# Designing a minibinder against a YDG domain-containing protein

An aspartate in a loop marks this site on a YDG domain-containing protein from Pseudomonadota, and the 63-residue starting minibinder surrounds it with backbone and side-chain contacts. All structures and outcomes here are computed predictions, untested by experiment.

Target sequence: MSGYTLSGADAGNYVVTQPTGLSATINKANLTVSDIAALDKTYDATTAASLTGNAAVAALGSDNVSVAGTGVGSFASKDAGAGKAVTVTGYTLSGADAGNYVVLQPTGLSATINKVNLAVSGIAALDKTYDATT

Starting binder: SYTYTVTSEVDGEVTTATATVEEDEDGTYSVSVENSKGNQSQSNIKREESAKEIAREFAEQLA

The two are predicted to dock like this:
Amino acid sequence: MSGYTLSGADAGNYVVTQPTGLSATINKANLTVSDIAALDKTYDATTAASLTGNAAVAALGSDNVSVAGTGVGSFASKDAGAGKAVTVTGYTLSGADAGNYVVLQPTGLSATINKVNLAVSGIAALDKTYDATT
Amino acid sequence: SYTYTVTSEVDGEVTTATATVEEDEDGTYSVSVENSKGNQSQSNIKREESAKEIAREFAEQLA
């Protein structure tokens, strides 16, 4: 017990109560996955987004932490458009020190969903012949 | 800076895409590519080799 004690002639009439509720926590550090980019695609009626790059994290000091799992990219909607945000999930951490960290998925990724070209065939234009009769 | 160029030919039409990797002031890397078919970019890449890999993919896709 480090703390307070009582002394003096009347000390026997009192009880020393130590402060309670003293605690400290060691919060986990955040590690953001980086070095990933999203790829454009042509509209295919899905929200799936392909990813490229080599997922990486930078742990503190010489801690043993690496990226694990498989990144899954998703658009918010299947609709064609430029600069659409891509959300990434699925990355995890591995290594002896991984328990001291919270993995954060990469953010700020975007890509374009291009419209698909449809060819129309079988339509013939009718030629108009001039017929100037009286 | 690092550049990566892809050239393709479809039905006699030649398309070229050149992606560029540049180091930003904060020590991270940015990749960009642009041609008549479109453009793409990514910033905040921590490792140069990752930036080069992403650049190659961007150019291949846009060519």
């Amino acid at each position: 017990m480090s703390g307070y004690t009582l002394s003096g002639a009347d000390a026997g009439n009192y009880v020393v109560t130590q402060p309670t509720g003293l605690s400290a926590t060691i919060n986990k550090a955040n590690l953001t996955v980086s070095d990933i980019a999203a790829l454009d695609k042509t509209y295919d009626a899905t929200t799936a987004a392909s990813l490229t790059g080599n997922a990486a994290v930078a742990a503190l000091g010489s801690d043993n932490v690496s990226v694990a799992g498989t990144g899954v990219g998703s658009f918010a909607s299947k609709d064609a458009g430029a600069g659409k945000a891509v959300t990434v999930t699925g990355y995890t951490l591995s290594g002896a020190d991984a328990g001291n960290y919270v993995v954060l998925q990469p953010t700020g990724l975007s890509a374009t969903i291009n419209k698909v070209n449809l060819a129309v065939s079988g339509i013939a234009a009718l030629d108009k012949t001039y017929d100037a009769t009286t | 800076s690092y550049t990566y160029t892809v050239t393709s030919e479809v039905d006699g039409e030649v398309t070229t895409a050149t992606a560029t990797v540049e180091e930003d002031e904060d020590g991270t890397y940015s990749v960009s590519v642009e041609n008549s078919k479109g453009n793409q970019s990514q910033s905040n890449i921590k490792r140069e080799e990752s930036a080069k890999e992403i650049a190659r993919e961007f150019a291949e896709q846009l060519a």

The binder meets target Asp35 with the loop between its fourth strand and its helix. That strand and helix also face target Ala37, Leu39 and Asp40, and the helix reaches target Thr52 to Asn54. Each design mutates the parent sequence, meaning the best binder up to that point.

## 1. Positions 42 and 53

Glutamine 42 to tryptophan and glutamate 53 to tyrosine on the binder: predicted binding is sharply down from the starting sequence. In the parent, the strand's Gln42 rests on target Ala37 and the helix's Glu53 hydrogen bonds to target Asn54. The rings may be too bulky, but the variant has no reliable placement to inspect.

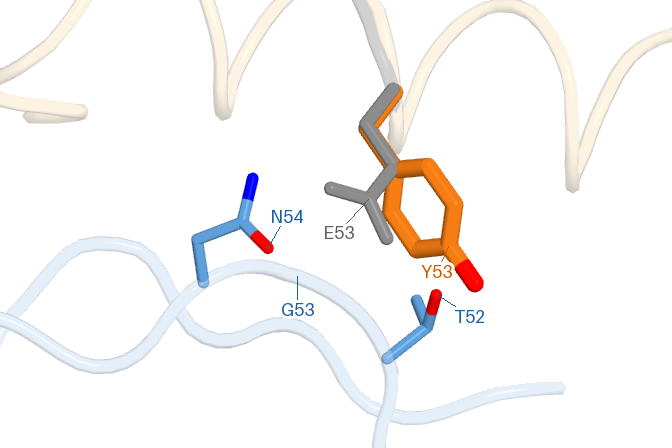
Glutamate 53 to tyrosine near target Thr52, Gly53 and Asn54, with the old side chain gray, the new one orange and target residues blue. Dashes in these pictures mark polar contacts in a single prediction; some don't hold up in repeat predictions, and the text doesn't count them.

## 2. Positions 40 and 57

The variant with glutamine 40 to isoleucine and glutamate 57 to tyrosine is predicted to be a far weaker binder than the parent sequence. Isoleucine cannot reproduce the strand's hydrogen bonds from Gln40 to target Asp40 and the Ala38 backbone, and tyrosine enlarges a helix residue lying against target Thr52. The complex is too uncertain to show which matters.

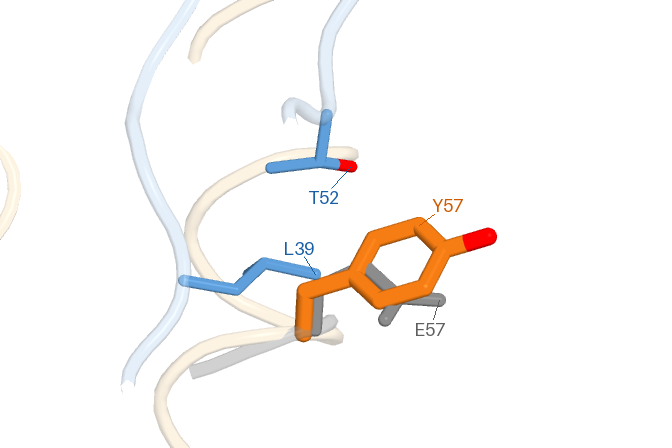
Glutamate 57 to tyrosine beside target Leu39 and Thr52.

## 3. Positions 40 and 46

According to the structural model, glutamine 40 to methionine with lysine 46 to tyrosine increases binding. Met40 trades glutamine's hydrogen bonds for packing against target Leu39 and Asp40. In the loop, Tyr46 keeps the backbone hydrogen bond to target Asp35 and adds contact with target Ser34. Broader packing plausibly explains the gain, and both mutations enter the parent sequence.

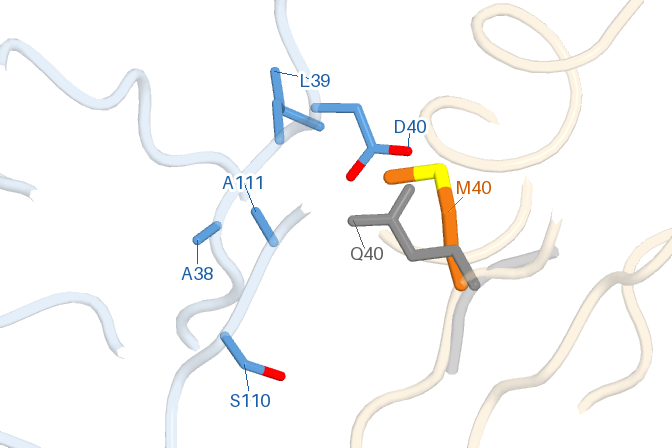
Glutamine 40 to methionine near target Ala38, Leu39 and Asp40.

## 4. Positions 42 and 54

If glutamine 42 to arginine and isoleucine 54 to leucine are introduced, binding is expected to weaken greatly. Both original residues touch target Ala37, and the helix's Ile54 also meets target Gly53. Added charge or altered branching could spoil that fit, though no dependable arrangement emerges.

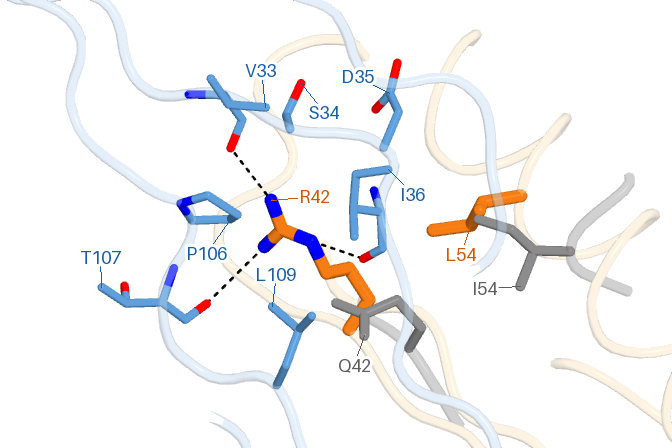
Glutamine 42 to arginine and isoleucine 54 to leucine, with target Val33 to Ile36 and Leu109.

## 5. Positions 57 and 58

Glutamate 57 to glutamine and phenylalanine 58 to alanine: modelled binding is far below the parent's. Glu57 lies against target Leu39 and Thr52, while its helix neighbor Phe58 covers target Ala37 and Leu39. Removing the ring probably leaves that nonpolar patch uncovered, but the variant's position is unresolved.

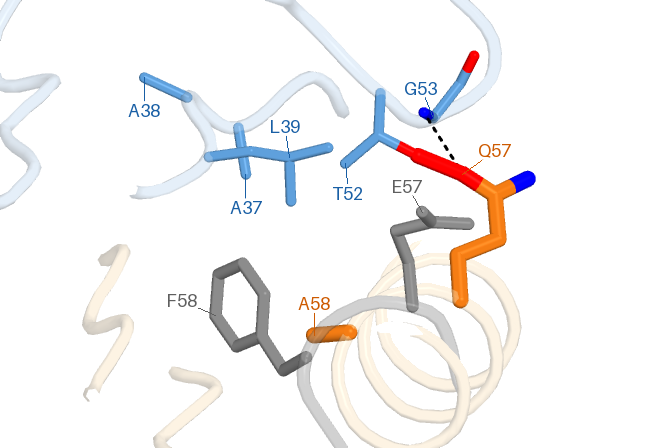
Glutamate 57 to glutamine and phenylalanine 58 to alanine near target Ala37, Leu39 and Thr52.

## 6. Positions 45 and 53

With isoleucine 45 to valine and glutamate 53 to arginine, the binder is predicted to be much weaker than its parent. Valine shortens a loop residue touching target Asp35, and arginine reverses the charge of the residue bonded to target Asn54. Without a trustworthy complex, either remains suspect.

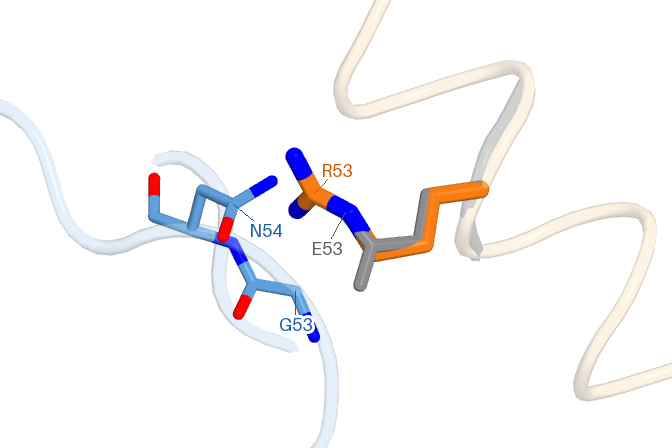
Glutamate 53 to arginine, laid onto the parent's pose, near target Gly53 and Asn54.

## 7. Positions 39 and 57

Asparagine 39 to methionine with glutamate 57 to alanine increases computed binding. The strand's Asn39 only grazes target Asp40, and Met39 makes no lasting contact. Ala57 keeps target Thr52 but releases Leu39, while binder Arg47 gains target Ala56 and binder Glu53 gains target Gly53. A smaller, uncharged residue may let the helix settle better. Both mutations are carried forward.

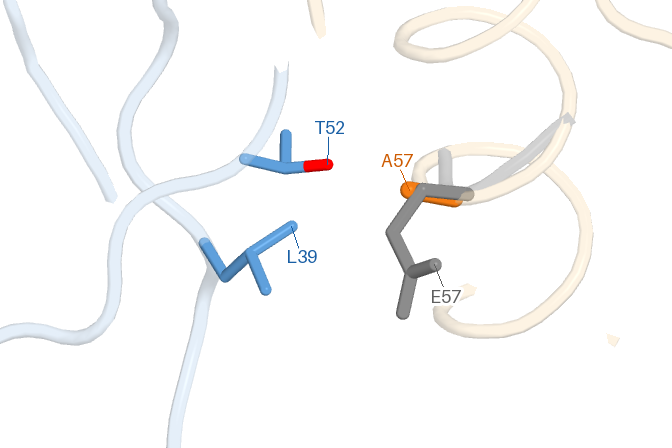
Glutamate 57 to alanine beside target Leu39 and Thr52.

## 8. Positions 40 and 61

If methionine 40 to leucine and glutamine 61 to alanine are introduced, predicted binding falls steeply. Leu40 keeps contact with target Asp40 and also reaches Leu39. Near the helix end, Gln61 packs against both and hydrogen bonds to the target Asp40 backbone, whereas alanine merely brushes target Leu39. That lost reach is the likelier cause.

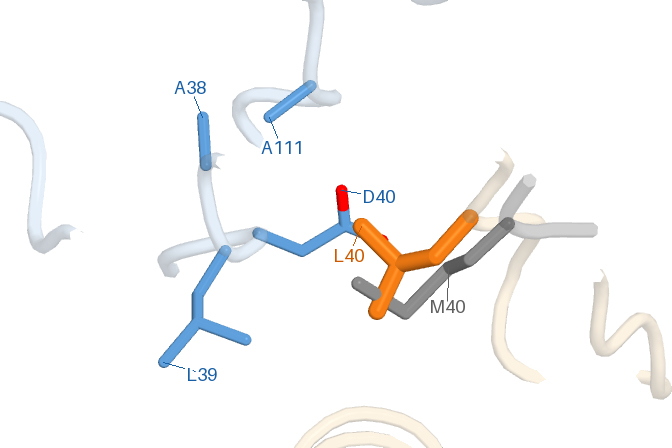
Methionine 40 to leucine near target Ala38, Leu39 and Asp40.

## 9. Positions 18 and 61

Threonine 18 to tyrosine and glutamine 61 to asparagine: predicted binding is up on the parent's. Position 18, in the second strand, has no stable target contact either way. The shorter Asn61 stops packing on target Asp40 but retains the bond to its backbone and the contact with target Leu39.

Some contacts fade elsewhere, including binder Ile54 with target Thr52. However, binder Asn44 gains a backbone hydrogen bond to target Ser34, and Tyr46 bonds to the target Thr32 backbone. The benefit may lie in this better-seated loop. Both mutations join the parent sequence.

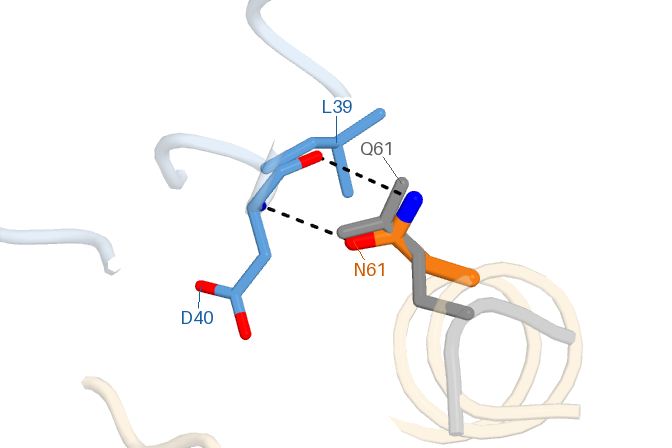
Glutamine 61 to asparagine beside target Leu39 and Asp40.

## 10. Positions 45 and 61

The isoleucine 45 to arginine, asparagine 61 to tyrosine variant is a far weaker binder than its parent in the prediction. Despite its complementary charge, Arg45 hardly reaches target Asp35. Tyr61 bonds to the target backbone from Asp40 to Thr42, but the binder shifts, pulling Met40 off target Leu39 and Asp40, and Gln42 off target Ala37. The new bonds apparently cannot compensate.

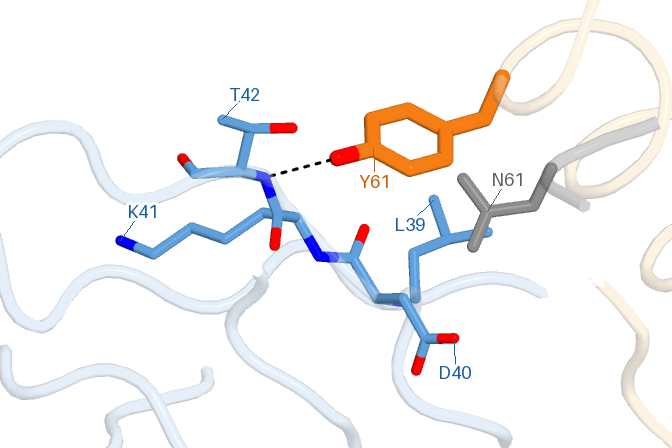
Asparagine 61 to tyrosine alongside target Leu39, Asp40, Lys41 and Thr42.

## 11. Positions 40 and 58

In the model, methionine 40 to serine with phenylalanine 58 to methionine greatly decreases binding. Ser40 hydrogen bonds to target Asp40 but gives up methionine's packing, and Met58 only skims target Ala37 and Leu39. Thinner nonpolar coverage is a likely cause, and the binder loop also loses its bonds to target Thr32 and Ser34.

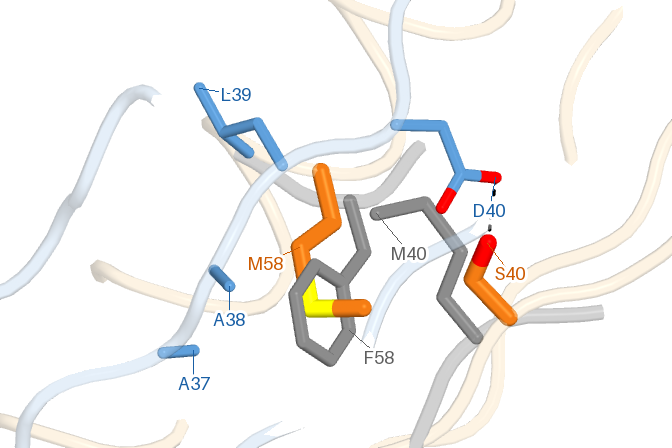
Methionine 40 to serine and phenylalanine 58 to methionine facing target Ala37 to Asp40.

## 12. Positions 40 and 54

If methionine 40 to lysine and isoleucine 54 to tryptophan are introduced, binding is expected to drop heavily. Lysine could in principle pair with target Asp40, but no credible complex forms. The parent's Ile54 sits against target Asp35, Ile36 and Ala37, where tryptophan may not fit.

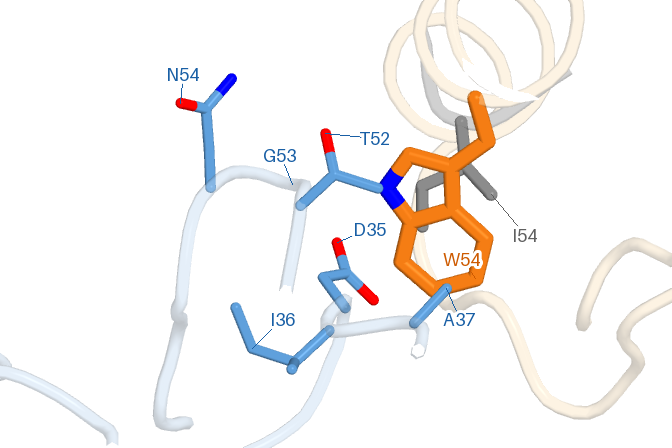
Isoleucine 54 to tryptophan between target Asp35 to Ala37 and Thr52 to Asn54.

## 13. Positions 57 and 61

Alanine 57 to glutamine and asparagine 61 to tyrosine: computed binding is far down. Gln57 adds hydrogen bonds to target Thr52 and the Gly53 backbone, and Tyr61 keeps asparagine's contacts while packing on target Asp40. Yet binder Arg47 loses its backbone bond to target Asp35, and Glu53 its bond to target Asn54. Larger residues here may disturb the other end of the helix.

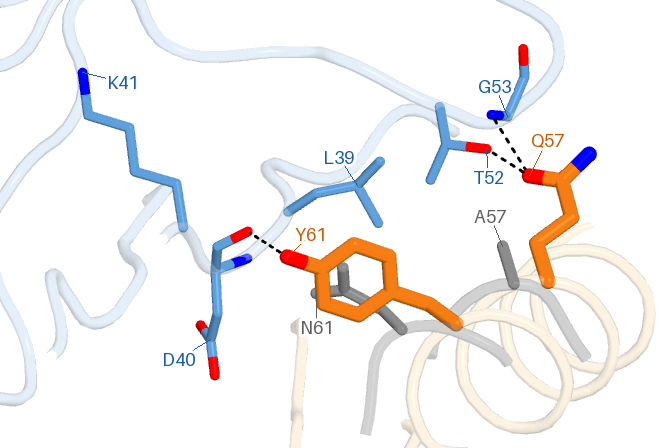
Alanine 57 to glutamine and asparagine 61 to tyrosine near target Leu39, Asp40, Thr52 and Gly53.

## 14. Positions 46 and 50

The variant with tyrosine 46 to aspartate and serine 50 to threonine is predicted to bind much more weakly than its parent. Asp46 hydrogen bonds to target Ser34, but forfeits tyrosine's bond to target Thr32 and its packing on target Ser34, Asp35, Ala56 and Val57. It also puts negative charge near target Asp35. Since the helix's Thr50 preserves serine's bond to that aspartate, position 46 seems more responsible.

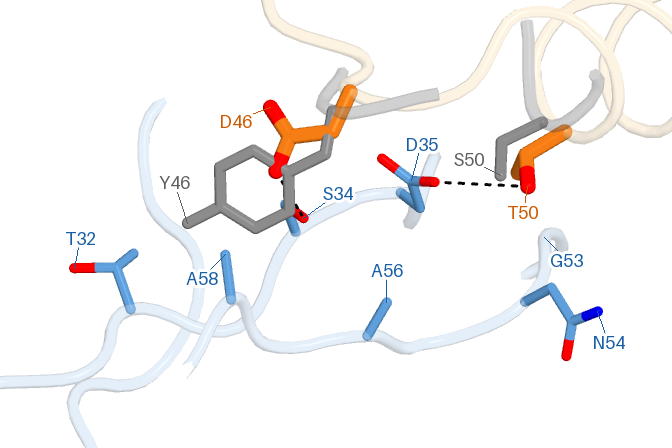
Tyrosine 46 to aspartate and serine 50 to threonine near target Thr32, Ser34, Asp35 and Asn54.

## 15. Positions 46 and 53

By the model's account, tyrosine 46 to leucine with glutamate 53 to leucine decreases binding. Leu46 retains only target Ser34 and the backbone bond to target Asp35. Leu53 exchanges the bond to target Asn54 for packing on target Thr52 and Gly53. Nonpolar contact alone seems a poor substitute for the ring and the lost bonds.

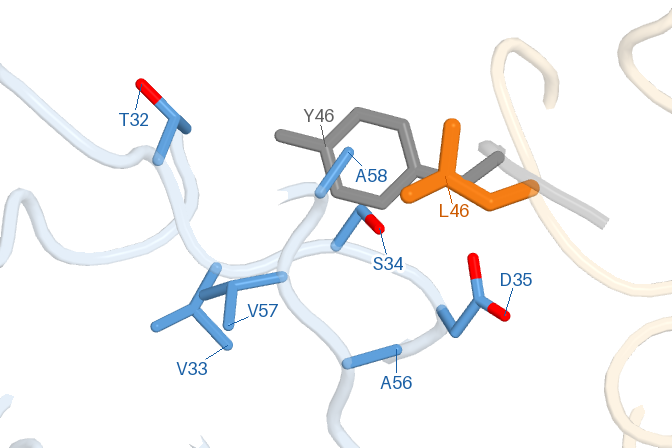
Tyrosine 46 to leucine near target Thr32 to Asp35, Ala56 and Val57.

## 16. Positions 53 and 57

If glutamate 53 to methionine and alanine 57 to leucine are introduced, predicted binding weakens severely. Methionine cannot replace glutamate's bond to target Asn54, and leucine may crowd target Thr52. The binder finds no convincing position, so both explanations are tentative.

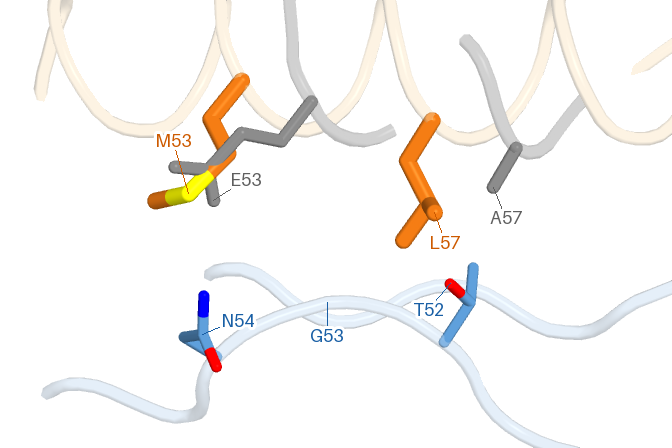
Glutamate 53 to methionine and alanine 57 to leucine, laid onto the parent's pose, near target Thr52 to Asn54.

## 17. Positions 40 and 58

Methionine 40 to serine and phenylalanine 58 to leucine: modelled binding is down. Ser40 scarcely meets target Asp40, Leu58 only grazes target Ala37 to Leu39, and binder Ile54 loses target Ala37. Design 11 shares the serine and fares worse, so in that background leucine is less costly than methionine at 58.

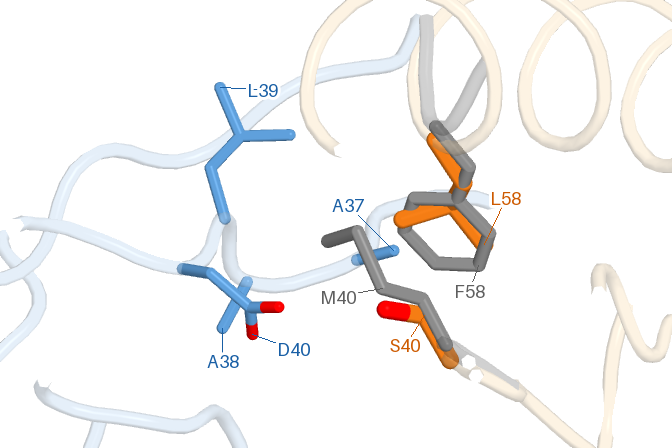
Methionine 40 to serine and phenylalanine 58 to leucine facing target Ala37 to Asp40.

## 18. Positions 50 and 58

The serine 50 to valine, phenylalanine 58 to tyrosine variant is predicted to bind about as well as its parent. Tyr58 still covers target Ala37 and Leu39. Val50 loses the hydrogen bond to target Asp35 but adds packing on target Gly53 and Asn54. Binder Arg47 gains a bond to the target Asn54 backbone, while the loop's bonds to target Thr32 and Ser34 disappear. These exchanges seem to cancel, and the parent sequence stays.

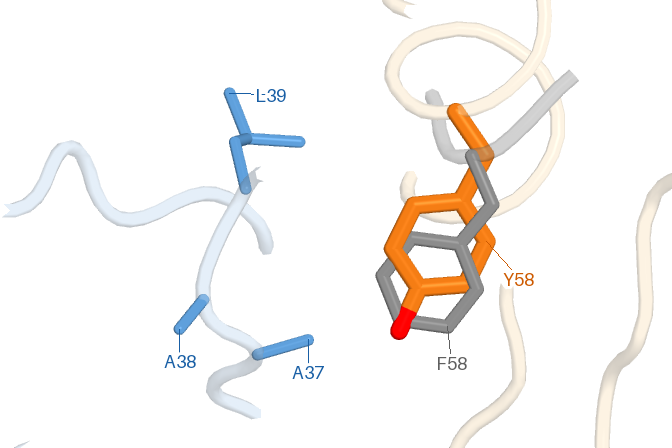
Phenylalanine 58 to tyrosine beside target Ala37, Ala38 and Leu39.

## What the predictions favor

Design 9 is the best overall, with a confidently modelled interface and far stronger predicted binding than the start. It carries Tyr18, Met39, Met40, Tyr46, Ala57 and Asn61.

Final binder: SYTYTVTSEVDGEVTTAYATVEEDEDGTYSVSVENSKGMMSQSNIYREESAKEIARAFAENLA

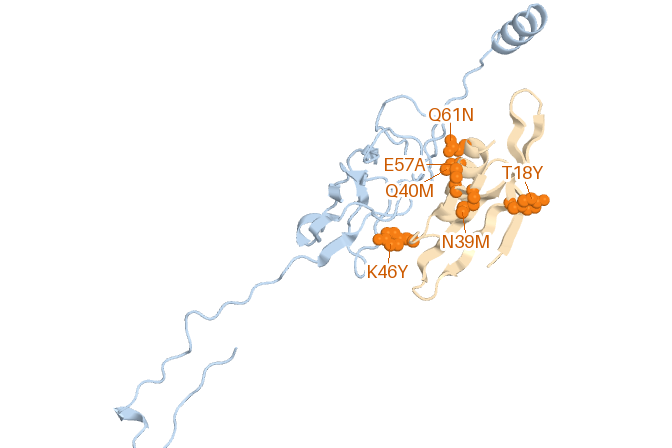
The final complex, with the target pale blue, the binder pale orange and side chains that differ from the start as orange spheres.

Mutations come in pairs, so individual preferences are inferences. Around target Asp35, the predictions favor backbone hydrogen bonds from binder residues 46 and 47, a salt bridge from Arg47, packing from Ile45, and a tyrosine at 46 spanning target Thr32 to Val57. Binder Ser50 also bonds to the aspartate, though valine is tolerated there alongside Tyr58.

Over target Ala37 and Leu39, they favor an aromatic ring at binder position 58, supported by Met40, Gln42 and Ile54. Along the helix, they favor Glu53 bonding to target Asn54, a small residue at 57 against target Thr52, and a compact amide at 61 reaching the target Asp40 backbone.

They argue against negative charge at binder position 46, losing the ring at 46 or 58, and added bulk at 42, 54, 57 or 61. New local hydrogen bonds appear to be of little help when established contacts elsewhere give way.